Mutating a minibinder against a Bacteroidota sensor of ECF-type sigma factor

The target was a sensor of ECF-type sigma factor from Bacteroidota.

Target sequence: MKKVFFGTALFLLTTFALQAQRDHLNTQKKERIEAYKIAFFTERLQLTPDESKAFWPLFNEFENEQDKLKEKYNLRGKKIELLSDEEVRDFIMKHLEMEREQVNLRRDYTMQFMEVLPIRKVALLQKTDTEFKKKLLQEMRKRRQQRGNN

Starting binder sequence: MKKLVLIFLDLLDDRKVLGSGEEGYDKEFKKEFIEVFNEIGDKINEKKFVKLVKEIVKEEGFNVSDEDTEKDAKSLFKTFKRKMKEFLEEEKQ

All structures and binding outcomes described here were predicted by computation, and none was measured.

The first candidate, D13Y+F62W, was predicted to bind more weakly than the starting sequence, which remained the parent. In binder helix 1, Asp13 had formed a salt bridge with target Arg22 and touched Asn26, whereas tyrosine only rested against Arg22. The loop tryptophan kept all of Phe62's partners, although binder Glu60 also lost its bridge to Arg22. Reduced charge pairing was a plausible cause, but neither mutation was tested alone.

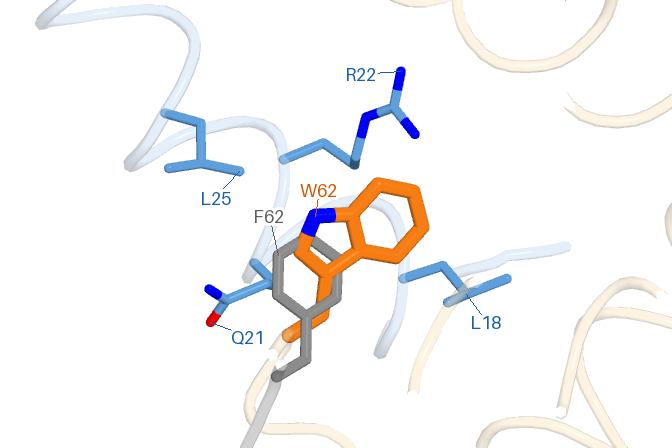
F62W is shown with the old side chain in gray, the new one in orange, and target Leu18, Gln21, Arg22 and Leu25 in blue. In every panel, a dashed line is a polar contact in that particular model; a bond that most other predictions lack is treated as absent in the text.

L6K+E22D+S75V left predicted binding about the same and was not kept. Binder position 6 traded packing against target Arg147 for a hydrogen bond to the Asn150 backbone. The shorter loop acid, Asp22, still paired with target Lys133 and no longer sat close to the like-charged Asp67, while binder position 75 made no lasting contact either way.

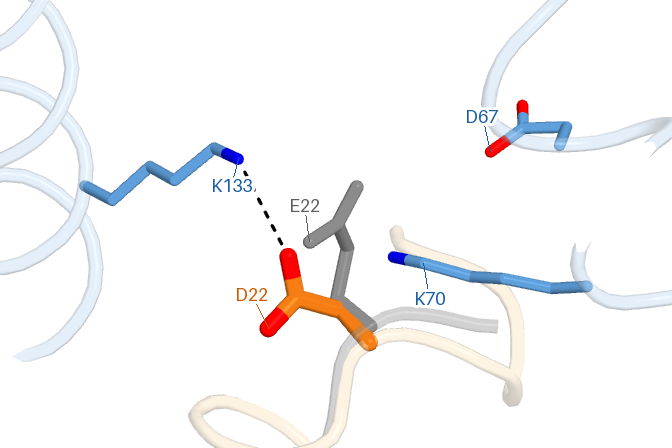
E22D is shown with target Asp67, Lys70 and Lys133.

D10S+D13Q underperformed badly in silico. These helix 1 aspartates had both paired with target Arg22, and Asp10 also with Arg147. The candidate could not be placed reliably on the target, which suggested that neutral polar groups were poor substitutes for the pair of charges.

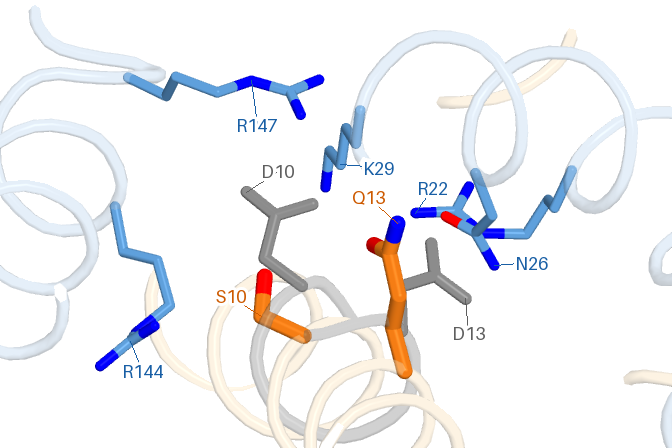
D10S and D13Q are laid onto the parent's pose beside target Arg22, Asn26, Arg144 and Arg147.

A far poorer predicted binder also came from D13M+E60Q. Binder Asp13 and Glu60, the latter in helix 3, had converged on target Arg22, with Glu60 reaching Arg147 too. No dependable complex emerged, probably because those arginines had lost acidic partners.

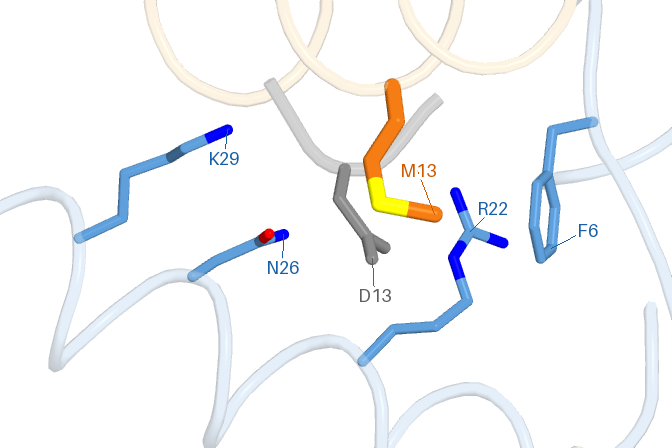
D13M is shown with target Arg22, Asn26 and Lys29.

V53S+R82Y was computed to be unfavorable. Val53 in binder helix 3 had only grazed target Leu18, and neither its serine replacement nor either residue at binder position 82 held a consistent contact. The interface contacts did not explain the decline.

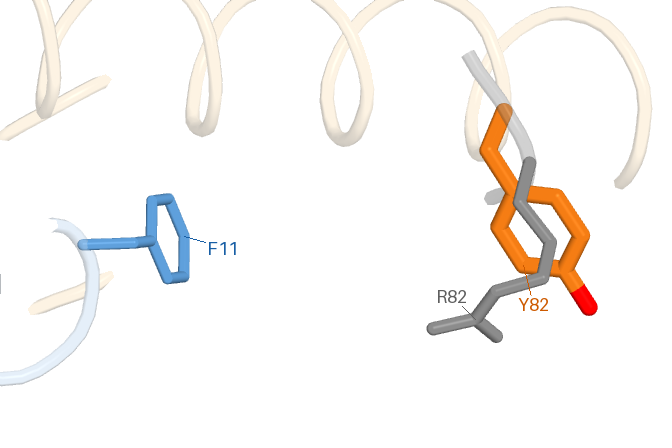
R82Y is shown with target Phe11.

With K3R+D68E, predicted binding was essentially unchanged, and the parent sequence stood. Binder Arg3 preserved the lysine's hydrogen bond to the target Gln145 backbone but not the one to Asn149, and Glu68 in helix 4 gave up the aspartate's contact with target Ala17. Those lost contacts appeared dispensable.

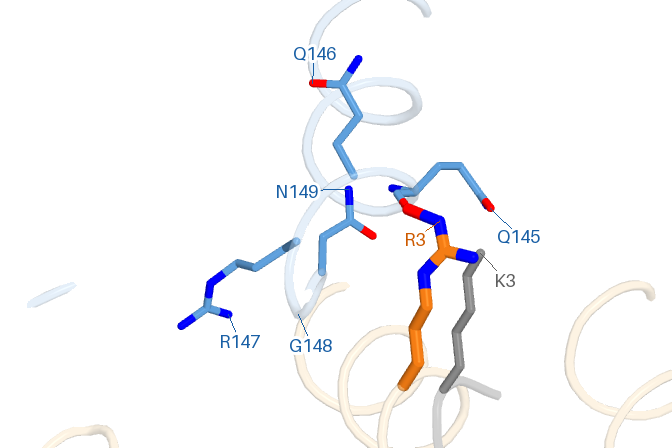
K3R is shown beside target Gln145 through Asn149.

K16E+E22D+E32Q was expected to be a much weaker binder. Reversing the charge at binder position 16 switched its partner from target Asp23 to Arg22, and the binder shifted, its Asp10 and Glu60 both losing that arginine. In helix 2, Gln32 retained packing on target Arg141 and a hydrogen bond to Arg144, where glutamate had formed salt bridges with both. Binder Asp22 still paired with target Lys133, so the two charge changes were the likelier causes.

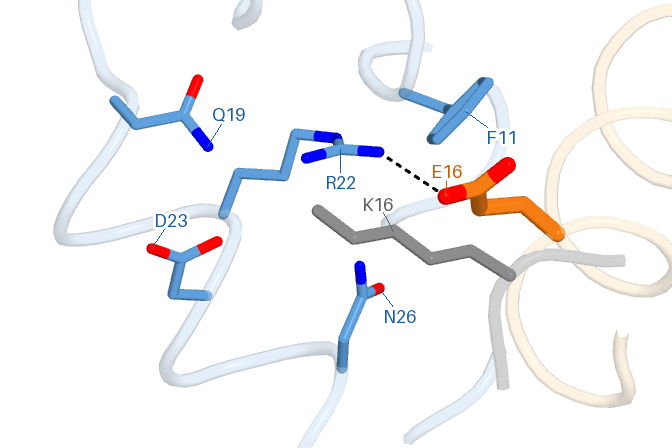
K16E is shown with target Gln19, Arg22, Asp23 and Asn26.

K3L+D13S+E60I was predicted to bind far more weakly. It removed the binder lysine that had hydrogen-bonded to target Gln145 and Asn149, along with two acids facing target Arg22, and no credible binding arrangement was found. Neutralizing binder positions 13 and 60 together had now fared poorly with quite different side chains, pointing to the missing charge.

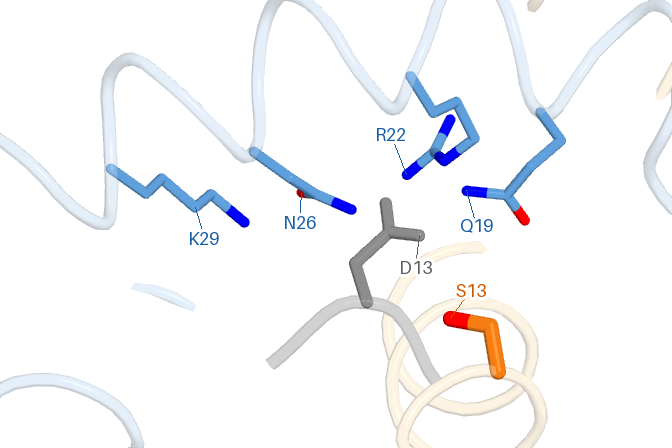
D13S is overlaid on the parent's pose near target Gln19, Arg22, Asn26 and Lys29.

D14E+E32Q+D68V came out as strongly unfavorable in the computation. Binder Asp14 had bridged target Lys29 and Arg144 while lying against Met140, Glu32 had paired with target Arg141 and Arg144, and Asp68 had touched target Ala17. The new geometry was too uncertain to interpret, but lengthening one acid and neutralizing another may have disrupted the network around Arg144.

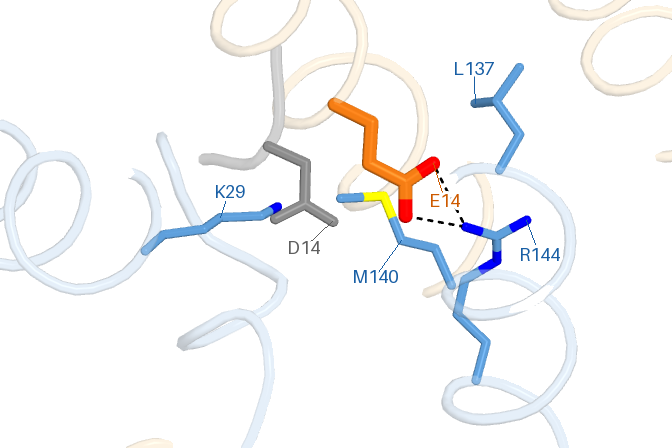
D14E is shown with target Lys29, Met140 and Arg144.

D10P+L11K+E86L was a much poorer predicted binder, with no well-defined placement. Proline removed the binder acid facing target Arg22 and Arg147 and probably distorted helix 1, while lysine put a positive charge where binder Leu11 had leaned on target Arg144. In helix 4, leucine could not reproduce Glu86's salt bridge with target Lys79. Any of these could have contributed.

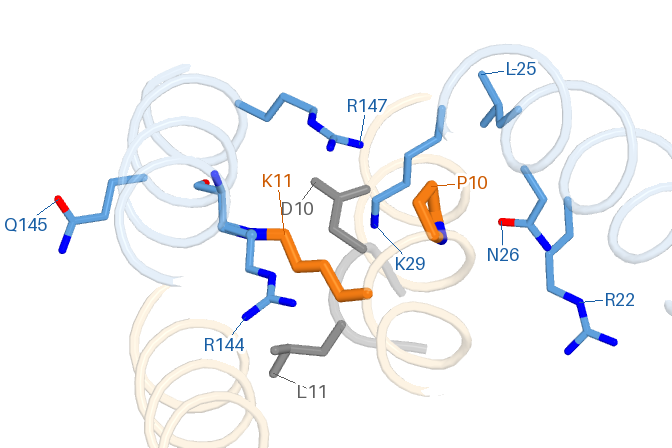
D10P and L11K are shown with target Arg22, Arg144 and Arg147.

E28A+F62W outperformed the parent in silico and became the new parent sequence. In binder helix 2, Glu28 had lain against target Leu137, which alanine only brushed. Binder Trp62 covered the same target Leu18, Gln21, Arg22 and Leu25 as phenylalanine had. The gain came even though binder Asp10 and Glu60 lost their bridges to Arg22, leaving Asp13 paired with it. Removing a charge beside a leucine or enlarging the ring may have helped, but the contacts did not settle which.

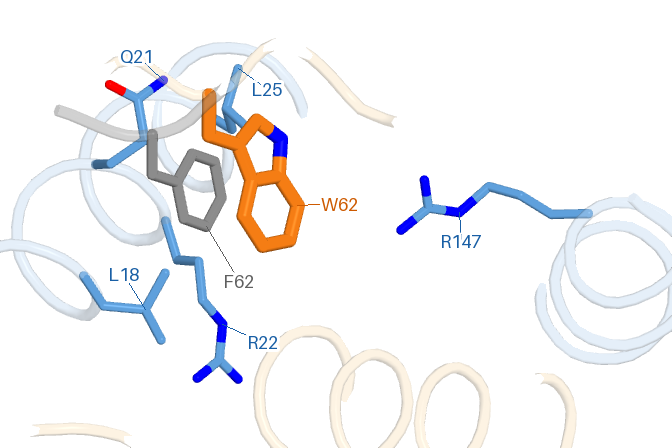
F62W is shown with target Leu18, Gln21, Arg22, Leu25 and Arg147.

Against this parent, A28E+F29L+K83L was expected to bind much more weakly. It restored the acid beside target Leu137 and shrank binder Phe29, which had packed against that same leucine, whereas binder Lys83 had made no persistent contact. The complex could not be modelled with confidence, but poorer hydrophobic cover for Leu137 was a reasonable inference.

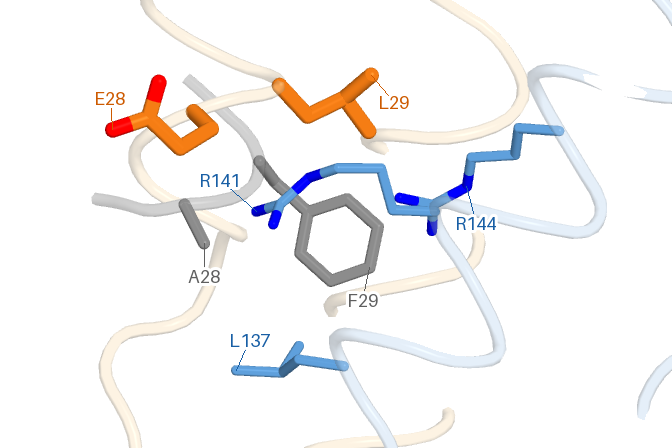
A28E and F29L are shown with target Leu137, Arg141 and Arg144.

V17E+E60D+D72Y underperformed by a wide margin in silico and gave no trustworthy complex. Binder Val17 had nestled among target Asn26, Lys29 and Lys30, and Glu60 had reached target Arg147. Asp72 in helix 4 had hydrogen-bonded to the backbone of target Ala17 and Leu18. A small carboxylate suits exposed amides at the start of a helix, so tyrosine was probably a poor fit, although its effect was not isolated.

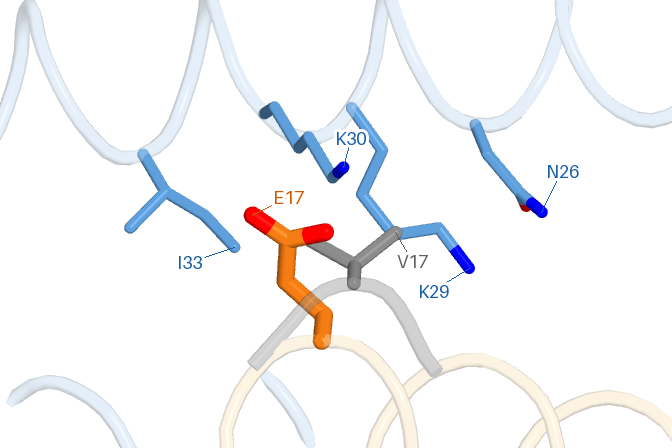
V17E is shown with target Asn26, Lys29, Lys30 and Ile33.

D14F+S75Y was computed to be highly unfavorable, and its position on the target was unresolved. Binder Ser75 had held no stable contact, so suspicion fell mainly on position 14, where phenylalanine could not replace the salt bridges to target Lys29 and Arg144. Added bulk at position 75 may also have mattered.

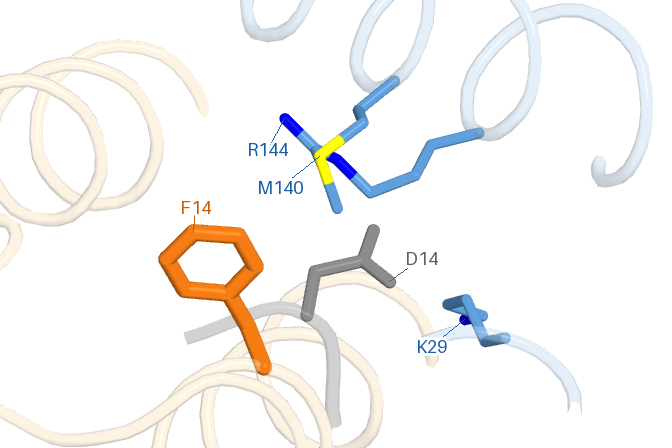
D14F is laid onto the parent's pose among target Lys29, Met140 and Arg144.

G21K+G24I+W62Y was predicted to bind more tightly, and all three mutations passed into the parent sequence. Both glycines had scarcely reached the target. Lys21, in the binder's first loop, now lay against target Asp67, Lys70, Glu71 and Arg76 and made backbone hydrogen bonds with Asp67 and Lys70, despite the like charge of Arg76. Ile24 in helix 2 settled onto target Lys133 and Leu137, and binder Ala28 now packed against Leu137 as well. Binder Tyr62 kept target Leu18, Gln21 and Leu25 but released Arg22. Filling the space beside the glycines seemed the likeliest benefit, though no single mutation could be credited.

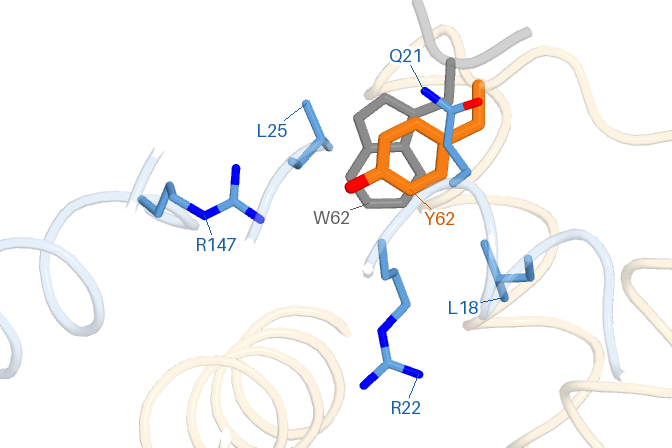
W62Y is shown with target Leu18, Gln21, Arg22 and Leu25.

L18I+V64I was a far poorer predicted binder than the updated parent. Binder Leu18 had packed against target Leu136 and Met140, whereas isoleucine merely skimmed Lys133 and Leu136. The binder adopted a different pose, its loop position 64 moving from target Ala17 and Leu18 to His24, Leu25 and Gln28. Both sites stayed hydrophobic, so branching or size probably mattered at one or both.

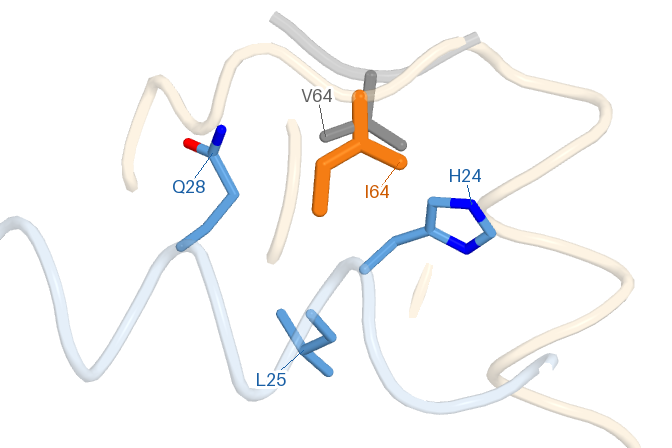
V64I is shown with the old binder laid onto the candidate's pose, beside target His24, Leu25 and Gln28.

For D13Y+S20Y+S75M, the prediction was much weaker binding. Binder Tyr20 gained a hydrogen bond to target Lys37 and Met75 reached target Phe11, where the serines had contributed little. However, Tyr13 lost the salt bridge to target Arg22, and binder Asp10 lost its hold on target Arg144 and its bridge to Arg147. The new contacts apparently could not compensate for the lost charge pairs.

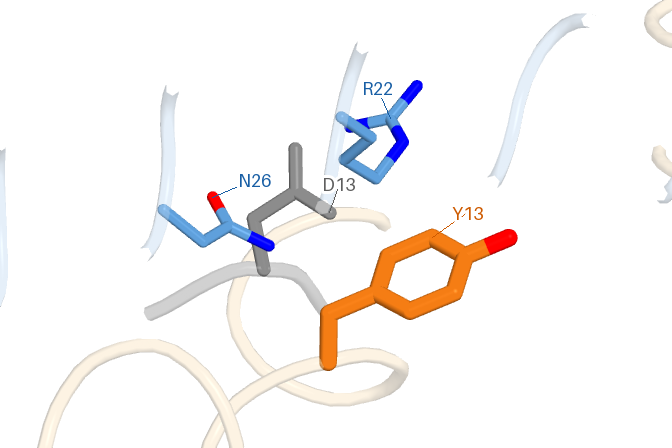
D13Y is shown with target Arg22 and Asn26.

The best design overall carried G21K+G24I+E28A+F62Y relative to the start. It was expected to be a much stronger binder, and its interface was modelled with confidence.

Final binder sequence: MKKLVLIFLDLLDDRKVLGSKEEIYDKAFKKEFIEVFNEIGDKINEKKFVKLVKEIVKEEGYNVSDEDTEKDAKSLFKTFKRKMKEFLEEEKQ

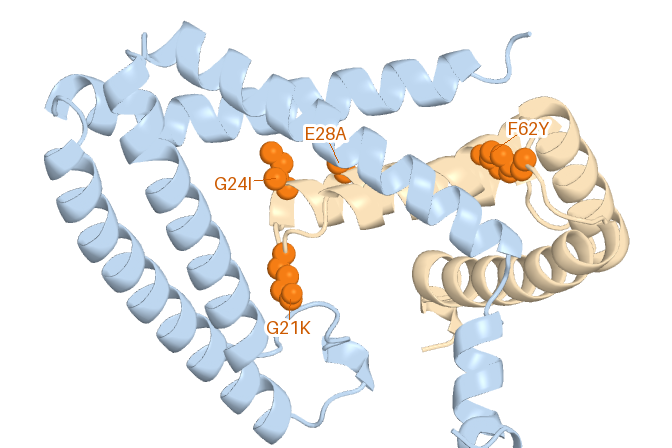
The final complex is shown with the target in pale blue, the binder in pale orange, and side chains that differ from the start as orange spheres.

Taken together, the predictions favored a binder that met this target's basic residues with acids: Asp10 and Glu60 for target Arg147, Asp13 for Arg22, Asp14 for Lys29 and Arg144, and Glu32 for Arg141 and Arg144. They also favored nonpolar cover for target Leu137 from binder Ile24, Tyr25, Ala28 and Phe29, with binder Leu18 against target Leu136 and Met140. An aromatic ring at binder position 62 over target Leu18 and Leu25, binder Asp72 against the target backbone, and binder Lys21 reaching target Asp67 and Glu71 completed the preferred interface. Because the mutations came in groups, these assignments remained inferences. The changes the predictions argued against were neutralizing the central acids, especially Asp13, putting proline into helix 1, and assuming that conservative swaps of length or branching at contact positions would be harmless.